# Side-chain edits in a minibinder against a Symploca Rho termination factor-like protein

The target is a Rho termination factor-like N-terminal domain-containing protein from unclassified Symploca, possibly a single domain of it: MQLKELRQKAKSLGVIRYSKLRKAELEWLILKRERGQSIPLKHLKPQLILKQLTQKPAWEWERVELSALSCKCLEALSYIMGIPKSGKKEEKIQRLLDMAEVRKAIQEFKPPERISSTDPNERDNWKQICDVAQQLADKYLGRELRAFCLKVKRFAVSTKWGMAMSLLSWRSECNARGQRFVQEMRTARKQIKQQENQQVVQQLAA

The starting design is a 70-residue, three-helix minibinder: MSNLSDEEIQSFFERFLEIHEEDPSFALMSFKEVILKVDDDPEGMTKAELMELHNDFVILYLKKNGFIEN

Structure prediction before any mutation:
């Protein structure tokens, strides 16, 4: 394969600075991608680095991975995470790691499918929710929790515990909306597949 | 394999943003956990197809907000 063809293929795979790579390097990178192997972060466009990082939970991000990103990529992650984008590179990285810990705490909260704070048989489950809320409230400052509530458009009540409970409620509502969305897409997709199957049957009958 | 058209992907993305109007960035980052909790549905969309769609949504969201060029 000629160098020009290798460069074009590397460009389509998201390799940066492909015009400065030797033929053997381009062939090696293309081969890694064709075999489903990860390309080193230094060779990837920011879009693909972000996609690779967003393929796993934020609490699995490592400082070495975030340090490999440009400030623009760190700002994109900060925007998605709902935190400030400003400051030096190390400040951006530290805020991302701190917010990842907040998300881990919220995600590890797993309420029962049915919860009633008024049902005596379910009060132990309610206590678990309150304990997680207290752990979250103990970890962060009131102004940090307030900023997070305002970012997700929740009313920031006056106590840290109340703000933590609001964030856990928001997480539960977000998950329910996500499940509704999945059901809608699956219904739409089944209708498309049924139409395609009817077309195939009609073609075979002819 | 899911071979959704670009227009289908865009339509689903717009619906995702509509449903998550108040919290789209957090909803997008947690959609993976939603996918892991639902049952597999080979006739509708598999979990693998949903994960690929999630990848597309991340790119579209970053483009919409000016972090990635079209």
């Amino acid at each position: 394969m000629q160098l020009k063809e290798l460069r074009q293929k590397a460009k389509s795979l998201g390799v940066i600075r492909y015009s400065k790579l030797r033929k053997a390097e381009l062939e090696w990178l293309i081969l890694k991608r064709e075999r489903g192997q990860s390309i080193p972060l230094k060779h990837l466009k920011p879009q693909l680095i972000l996609k690779q990082l967003t393929q796993k939970p934020a609490w699995e991000w490592e400082r070495v991975e975030l340090s490999a990103l440009s400030c623009k990529c760190l700002e994109a992650l900060s925007y998605i995470m709902g935190i400030p984008k400003s400051g030096k590179k190390e400040e951006k990285i530290q805020r991302l790691l701190d917010m990842a810990e907040v998300r881990k705490a919220i995600q590890e909260f797993k309420p029962p499918e049915r919860i009633s704070s008024t049902d005596p048989n379910e009060r132990d489950n309610w206590k678990q929710i309150c304990d997680v809320a207290q752990q979250l409230a103990d970890k962060y400052l009131g102004r940090e929790l307030r900023a997070f509530c305002l970012k997700v458009k929740r009313f920031a009540v006056s106590t840290k515990w109340g703000m933590a409970m609001s964030l856990l409620s928001w997480r539960s509502e977000c998950n329910a909306r996500g499940q509704r969305f999945v059901q809608e897409m699956r219904t739409a997709r089944k209708q498309i597949k049924q139409q395609e199957n009817q077309q195939v049957v009609q073609q075979l009958a002819a | 394999m899911s071979n959704l058209s670009d227009e289908e992907i865009q339509s689903f993305f717009e619906r995702f943003l509509e449903i998550h109007e108040e919290d789209p960035s957090f909803a997008l980052m947690s959609f993976k956990e939603v996918i892991l909790k639902v049952d597999d549905d080979p006739e509708g969309m598999t979990k693998a197809e949903l994960m690929e769609l999630h990848n597309d949504f991340v790119i579209l969201y970053l483009k919409k907000n000016g972090f990635i060029e079209n």

The site has two main, largely helical surfaces. One presents target Phe181, Val182 and Met185 among the basic Arg177, Arg186 and Arg189. The other includes target Gln47, Thr54, Ala76, Tyr79 and Ile80, and receives much of the binder's third helix.

All structures, and all gains or losses in binding, are computed rather than measured. Each mutant is made from, and compared with, the best design so far, called the incumbent. Edits always name binder positions.

## 1. H20K/V38I

H20K/V38I ranks far worse than the starting design. It cannot be placed reliably, so its contacts are unknown. In helix 1, His20 lies against target Arg177, which may repel a lysine, although the loop edit at 38 could also contribute.

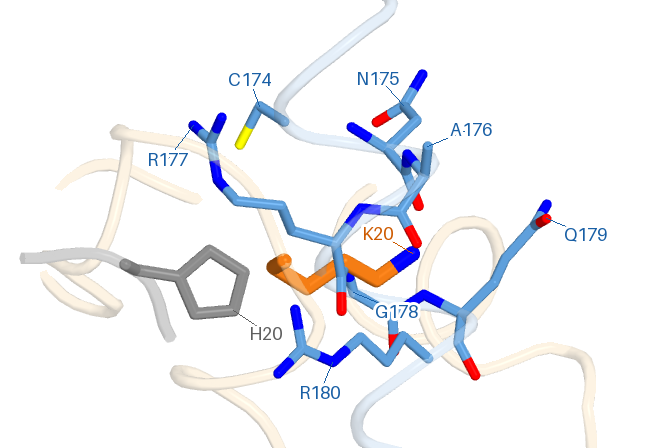
H20K overlaid on the earlier pose near target Arg177, with the old side chain gray, the new one orange and target residues blue. Here and below, any dashes link polar atoms that lie close in one sampled model; the text follows the consensus of the predictions, so the two can differ.

## 2. K37E/N55Q

With K37E/N55Q the modelled interaction gets stronger, and this mutant becomes the incumbent. In helix 2, Lys37 only grazes target Asn175, whereas Glu37 forms a salt bridge with target Lys110. In helix 3, position 55 moves from target Lys51 to target Gln55. An acid plausibly suits this basic neighborhood, but neither edit is tested alone.

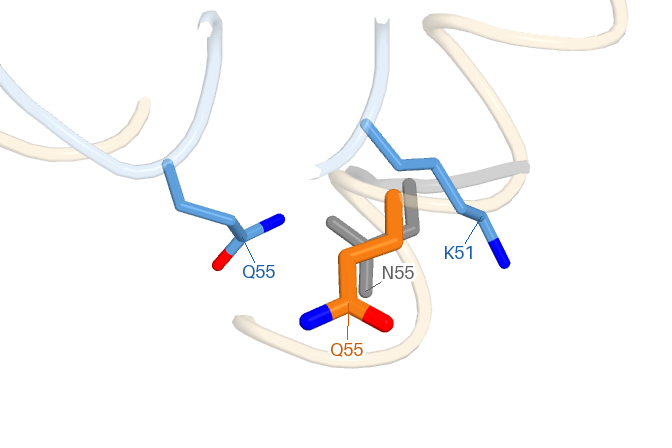
N55Q with target Lys51 and Gln55.

## 3. F16D/Q55M

F16D/Q55M is a far poorer predicted binder. Phe16 in helix 1 rests against target Phe181, while Asp16 merely brushes target Arg180. Met55 meets target Lys51 and Thr54, but the binder shifts and loses further contacts around helix 1. Placing a charge beside an aromatic ring is the likelier cause.

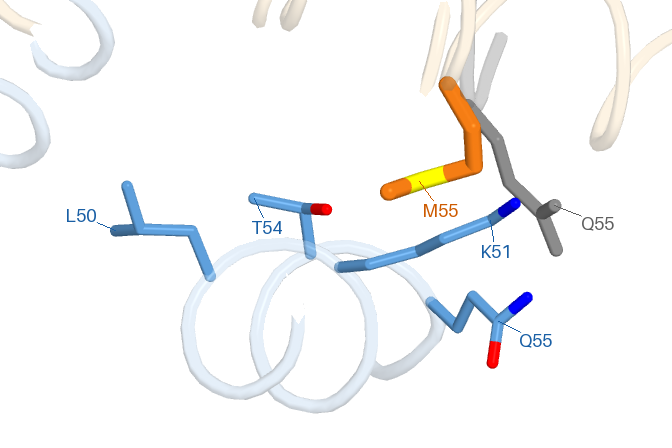
Q55M with target Leu50, Lys51, Thr54 and Gln55.

## 4. L4Q/K63L

L4Q/K63L ranks about the same and is not kept. In the N-terminal loop, glutamine loosens leucine's contact with target Arg189. Position 63 in helix 3 scarcely reaches target Gln47 with either side chain, so both positions appear peripheral.

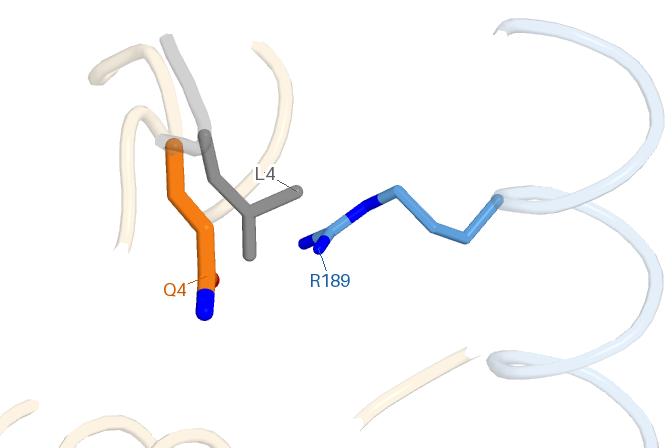
L4Q beside target Arg189.

## 5. F12K/K32N/M45L

Predicted binding is essentially unchanged by F12K/K32N/M45L, and the incumbent stands. Lys12 in helix 1 gives up target Ala188 and Arg189 but keeps Met185, presumably through its aliphatic stem. Position 32 trades hydrogen bonds to the target backbone at Thr54 and Gln55 for one at Lys56. Leu45 preserves most of methionine's contacts.

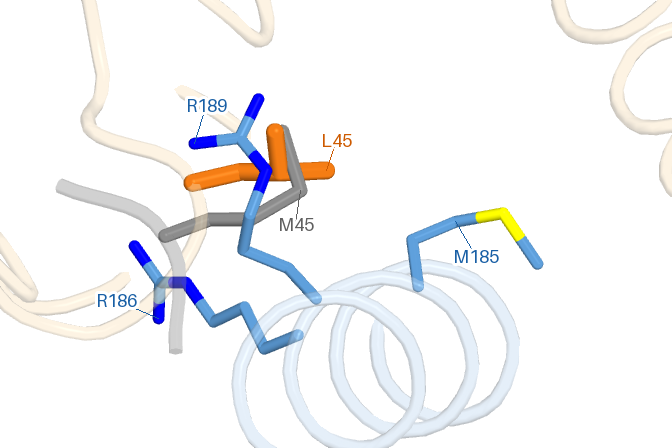
M45L with target Met185, Arg186 and Arg189.

## 6. F12E/E43D/L50R

F12E/E43D/L50R is computed to be highly unfavorable, and no dependable complex emerges. In the incumbent, Phe12 covers target Met185 and Ala188, Leu50 sits near target Val182 and Arg186, and Glu43 has a backbone hydrogen bond to target Lys193. Two new charges around one hydrophobic patch may be responsible, though the preceding mutant tolerates lysine at 12.

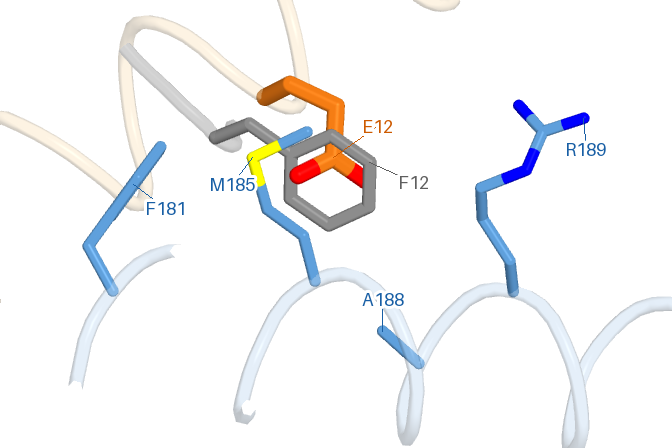
F12E with target Phe181, Met185, Ala188 and Arg189.

## 7. E8K/I19F

E8K/I19F ranks level with the incumbent, which stays. Both edits lie in helix 1. Lys8 still touches target Ile192 but forfeits the salt bridge to Arg189. Phe19 keeps isoleucine's partners, target Arg177 and Phe181, and extends to Arg180 and Glu184. The loss and gain may cancel, or both may be small.

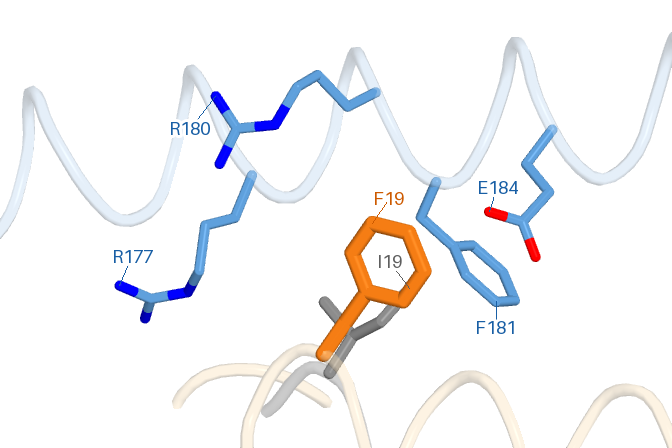
I19F with target Arg177, Arg180, Phe181 and Glu184.

## 8. L4W/H20D

The modelled interaction holds steady with L4W/H20D, and neither edit is retained. Trp4 spans target Ile192 as well as Arg189. Asp20 replaces histidine's hydrogen bond and packing at target Arg177 with a salt bridge. Lost packing by binder residues 12, 15 and 19 may offset these additions.

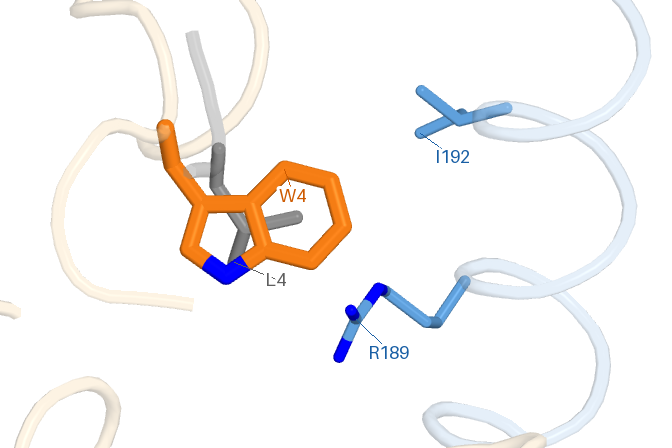
L4W beside target Arg189 and Ile192.

## 9. S25V/K32D/K63N

S25V/K32D/K63N is computed to be neutral and is set aside. The loop residue Val25 stays against target Ile80 without serine's hydrogen bond to the Tyr79 backbone. Asp32 also loses its bonds to the target backbone, and Asn63 has no stable partner. These polar contacts therefore seem dispensable.

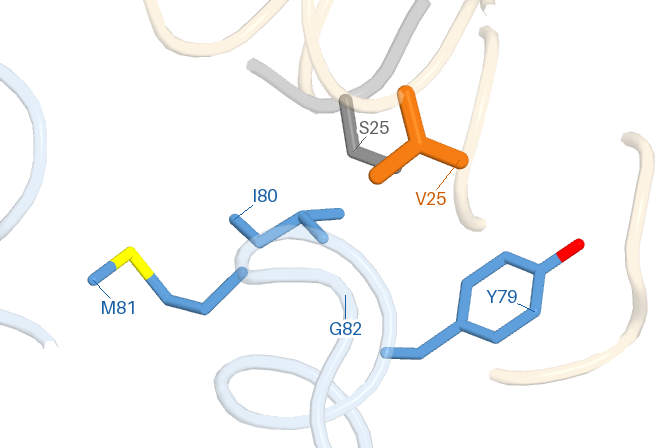
S25V with target Tyr79, Ile80, Met81 and Gly82.

## 10. V38K/L53E

V38K/L53E ranks far worse, with no trustworthy binding geometry. In the incumbent, Val38 skirts target Gln179, Val182 and Arg186, while Leu53 in helix 3 rests on target Met185. Lysine may be repelled by the arginine, and glutamate would be costly to bury against methionine.

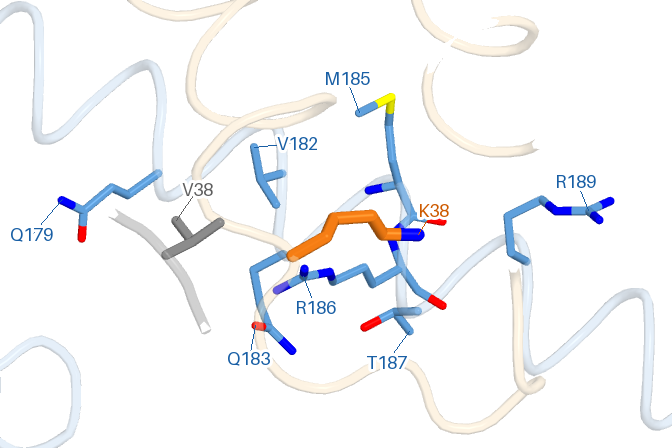
V38K overlaid on the earlier pose near target Gln179, Val182 and Arg186.

## 11. F12M/S30Q

F12M/S30Q is a comparable predicted binder and does not replace the incumbent. Of phenylalanine's partners, Met12 keeps only target Met185. In helix 2, Gln30 retains serine's hydrogen bond to target Arg103 and reaches Gln107, Cys174 and Asn175. Meanwhile two polar links to target Arg177 disappear, perhaps balancing the gain.

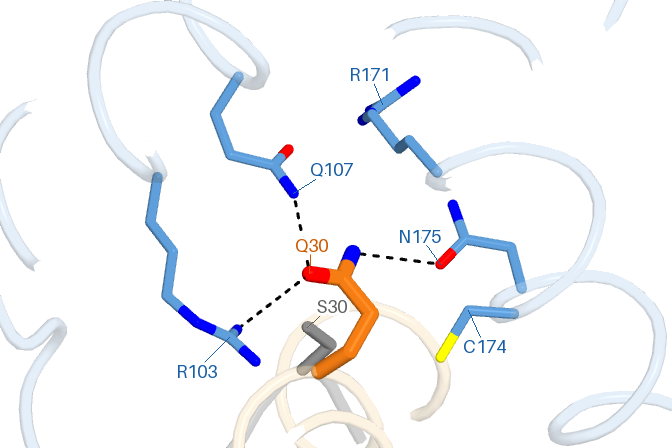
S30Q with target Arg103, Gln107, Cys174 and Asn175.

## 12. M45L/I68L

M45L/I68L ranks better, and both loop edits are carried forward. Leu45 reproduces methionine's contacts with target Met185, Arg186 and Arg189. Near the C terminus, Leu68 keeps target Gln47 and adds target Leu50. Leucine's different branching may improve the hydrophobic fit there, but the contributions of the two edits cannot be separated.

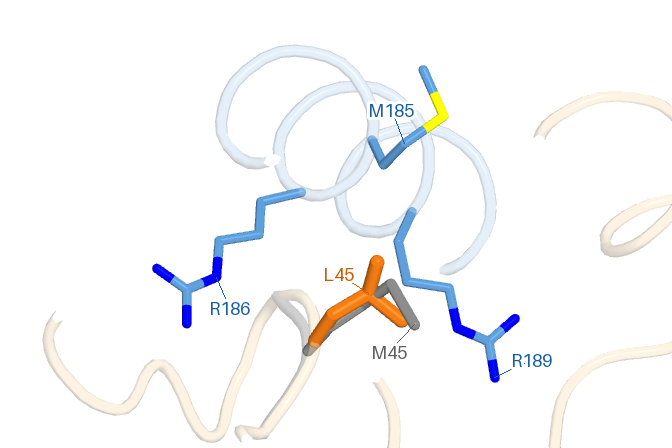
M45L against target Met185, Arg186 and Arg189.

## 13. L50M/Y61W

The modelled interaction gets weaker with L50M/Y61W. In helix 3, Met50 touches target Met185 in addition to Val182, and Trp61 lies on target Tyr79 as tyrosine does. Small gains and losses occur elsewhere, and the contacts do not clearly explain the decline.

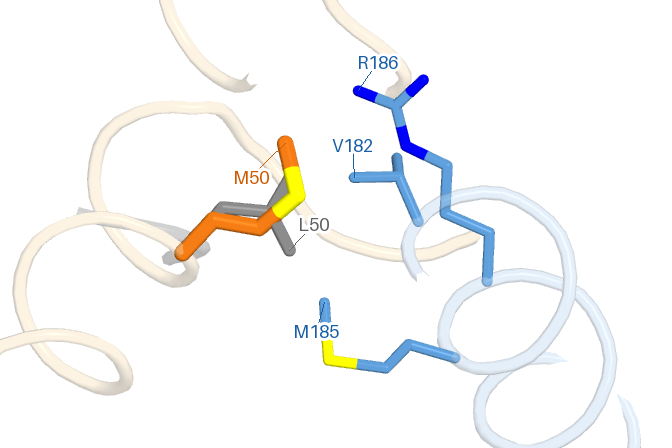
L50M with target Val182, Met185 and Arg186.

## 14. V38F/V58F

V38F/V58F is a poorer predicted binder. Position 38 spreads from target Val182 to Gln179, Gln183 and Arg186, and position 58 in helix 3 adds target Ile80 to target Thr54. The wider contact does not account for the result, although two rings may crowd spaces suited to valine.

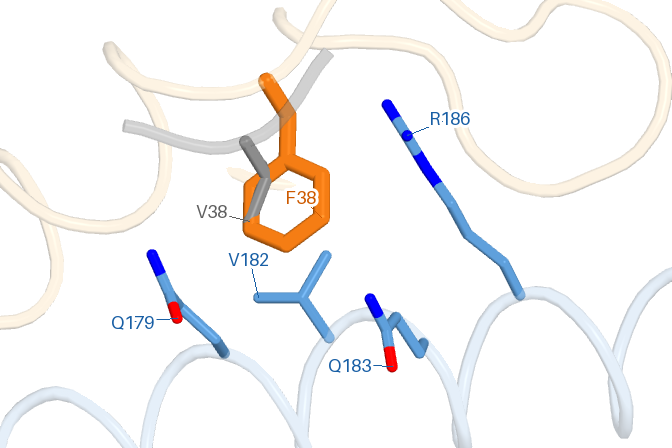
V38F with target Gln179, Val182, Gln183 and Arg186.

## 15. H20Q/K32Q/H54F

H20Q/K32Q/H54F is computed to be favorable and becomes the incumbent. Gln20 lets go of target Arg177, and Gln32 hydrogen-bonds to the target backbone at Thr54 and Lys56 instead of Gln55. In helix 3, Phe54 settles against target Thr54, which histidine hardly reaches. A closer fit around that threonine is a reasonable explanation, though no single edit can be credited.

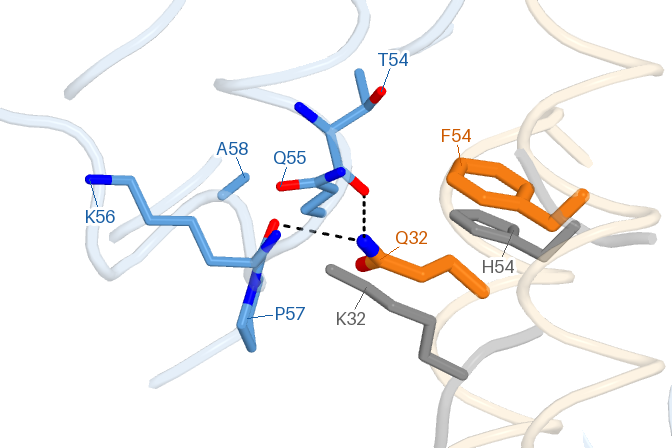
K32Q and H54F with target Thr54 through Ala58.

## 16. E43S/F67D

E43S/F67D ranks worse. Loop position 43 exchanges its backbone hydrogen bond to target Lys193 for a hydrogen bond to Lys190. In the C-terminal loop, Phe67 lies across target Glu75, Ala76, Tyr79 and Lys85, whereas Asp67 meets only Lys72. Losing this broad aromatic contact probably matters more.

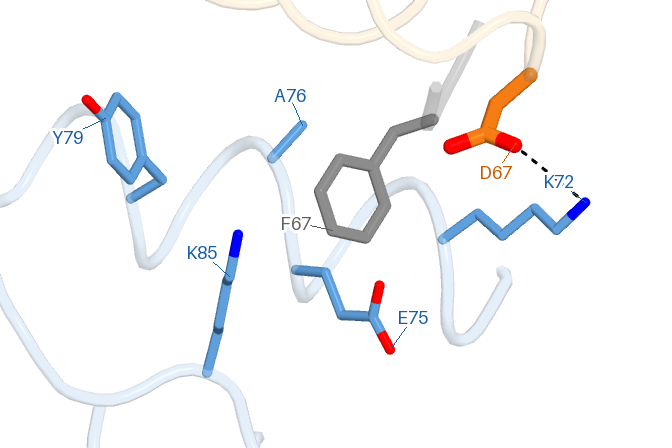
F67D with target Lys72, Glu75, Ala76, Tyr79 and Lys85.

## 17. D40N/L62V/G66K

D40N/L62V/G66K makes little difference to the ranking, so the incumbent remains. In helix 3, the shorter Val62 leaves target Ala76 and Ile80 for target Leu50, possibly an even hydrophobic exchange. Loop positions 40 and 66 have little or no target contact before or after.

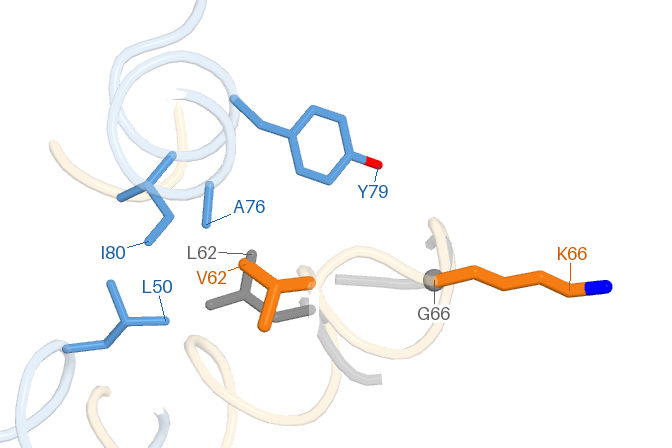
L62V and G66K with target Leu50, Ala76, Tyr79 and Ile80.

## 18. R15K/S25V/Q55S

R15K/S25V/Q55S leaves predicted binding much as it is and is not adopted. Lys15 in helix 1 keeps target Phe181 but loses arginine's salt bridge to Glu184. Val25 draws closer to target Trp170, and Ser55 extends its hydrogen bonding from target Thr54 to target Lys51 and Gln55. These changes may compensate for one another.

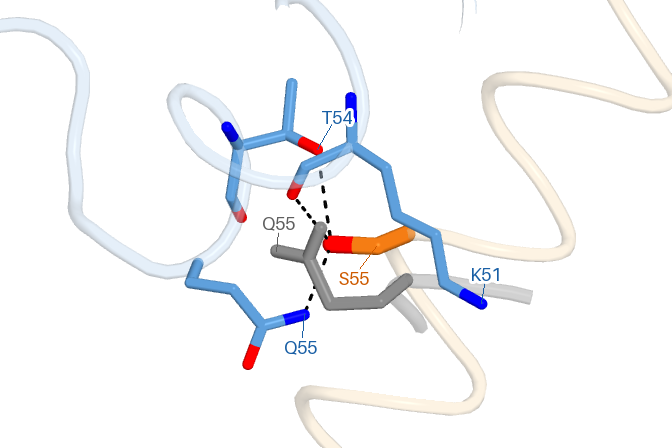
Q55S with target Lys51, Thr54 and Gln55.

## The final design and what the target wants

The best design is mutant 15, which carries H20Q/K32Q/K37E/M45L/H54F/N55Q/I68L and ranks far better than the start, with a confidently predicted interface: MSNLSDEEIQSFFERFLEIQEEDPSFALMSFQEVILEVDDDPEGLTKAELMELFQDFVILYLKKNGFLEN

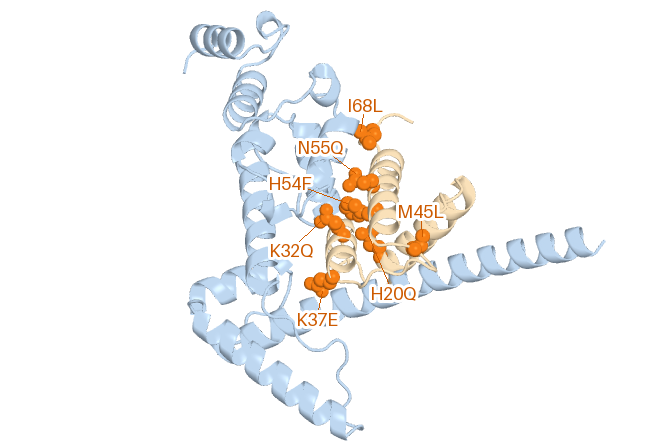
The final complex, with the target pale blue, the binder pale orange and side chains that differ from the start as orange spheres.

The predictions favor hydrophobic coverage of both target surfaces. Binder Phe12, Phe16, Ile19, Phe31, Leu45, Leu50, Leu53 and Phe57 cover target Phe181, Val182 and Met185. Binder Leu28, Met29, Tyr61, Leu62 and Phe67 surround target Tyr79 and Ile80. Several of these positions are never varied, so their roles rest on the modelled structure alone.

Around this core, the favored design sets acids against basic target residues: Asp23 with Arg177, Glu33 with Arg103, Asp41 with Arg186 and Lys190, and Glu37, in the final model, with Arg171. It also places two hydrogen-bonding glutamines, at 32 and 55, and a phenylalanine at 54 around target Thr54, with leucine at 68 beside target Gln47.

Binder positions 4, 25 and 63 appear tolerant. Although every mutant combines edits, the predictions argue against acids at 12, 16, 53 and 67, positive charges at 20, 38 and 50, and bulkier side chains at 38, 50, 58 and 61. They favor keeping the core nonpolar and closely fitted over simply adding contacts.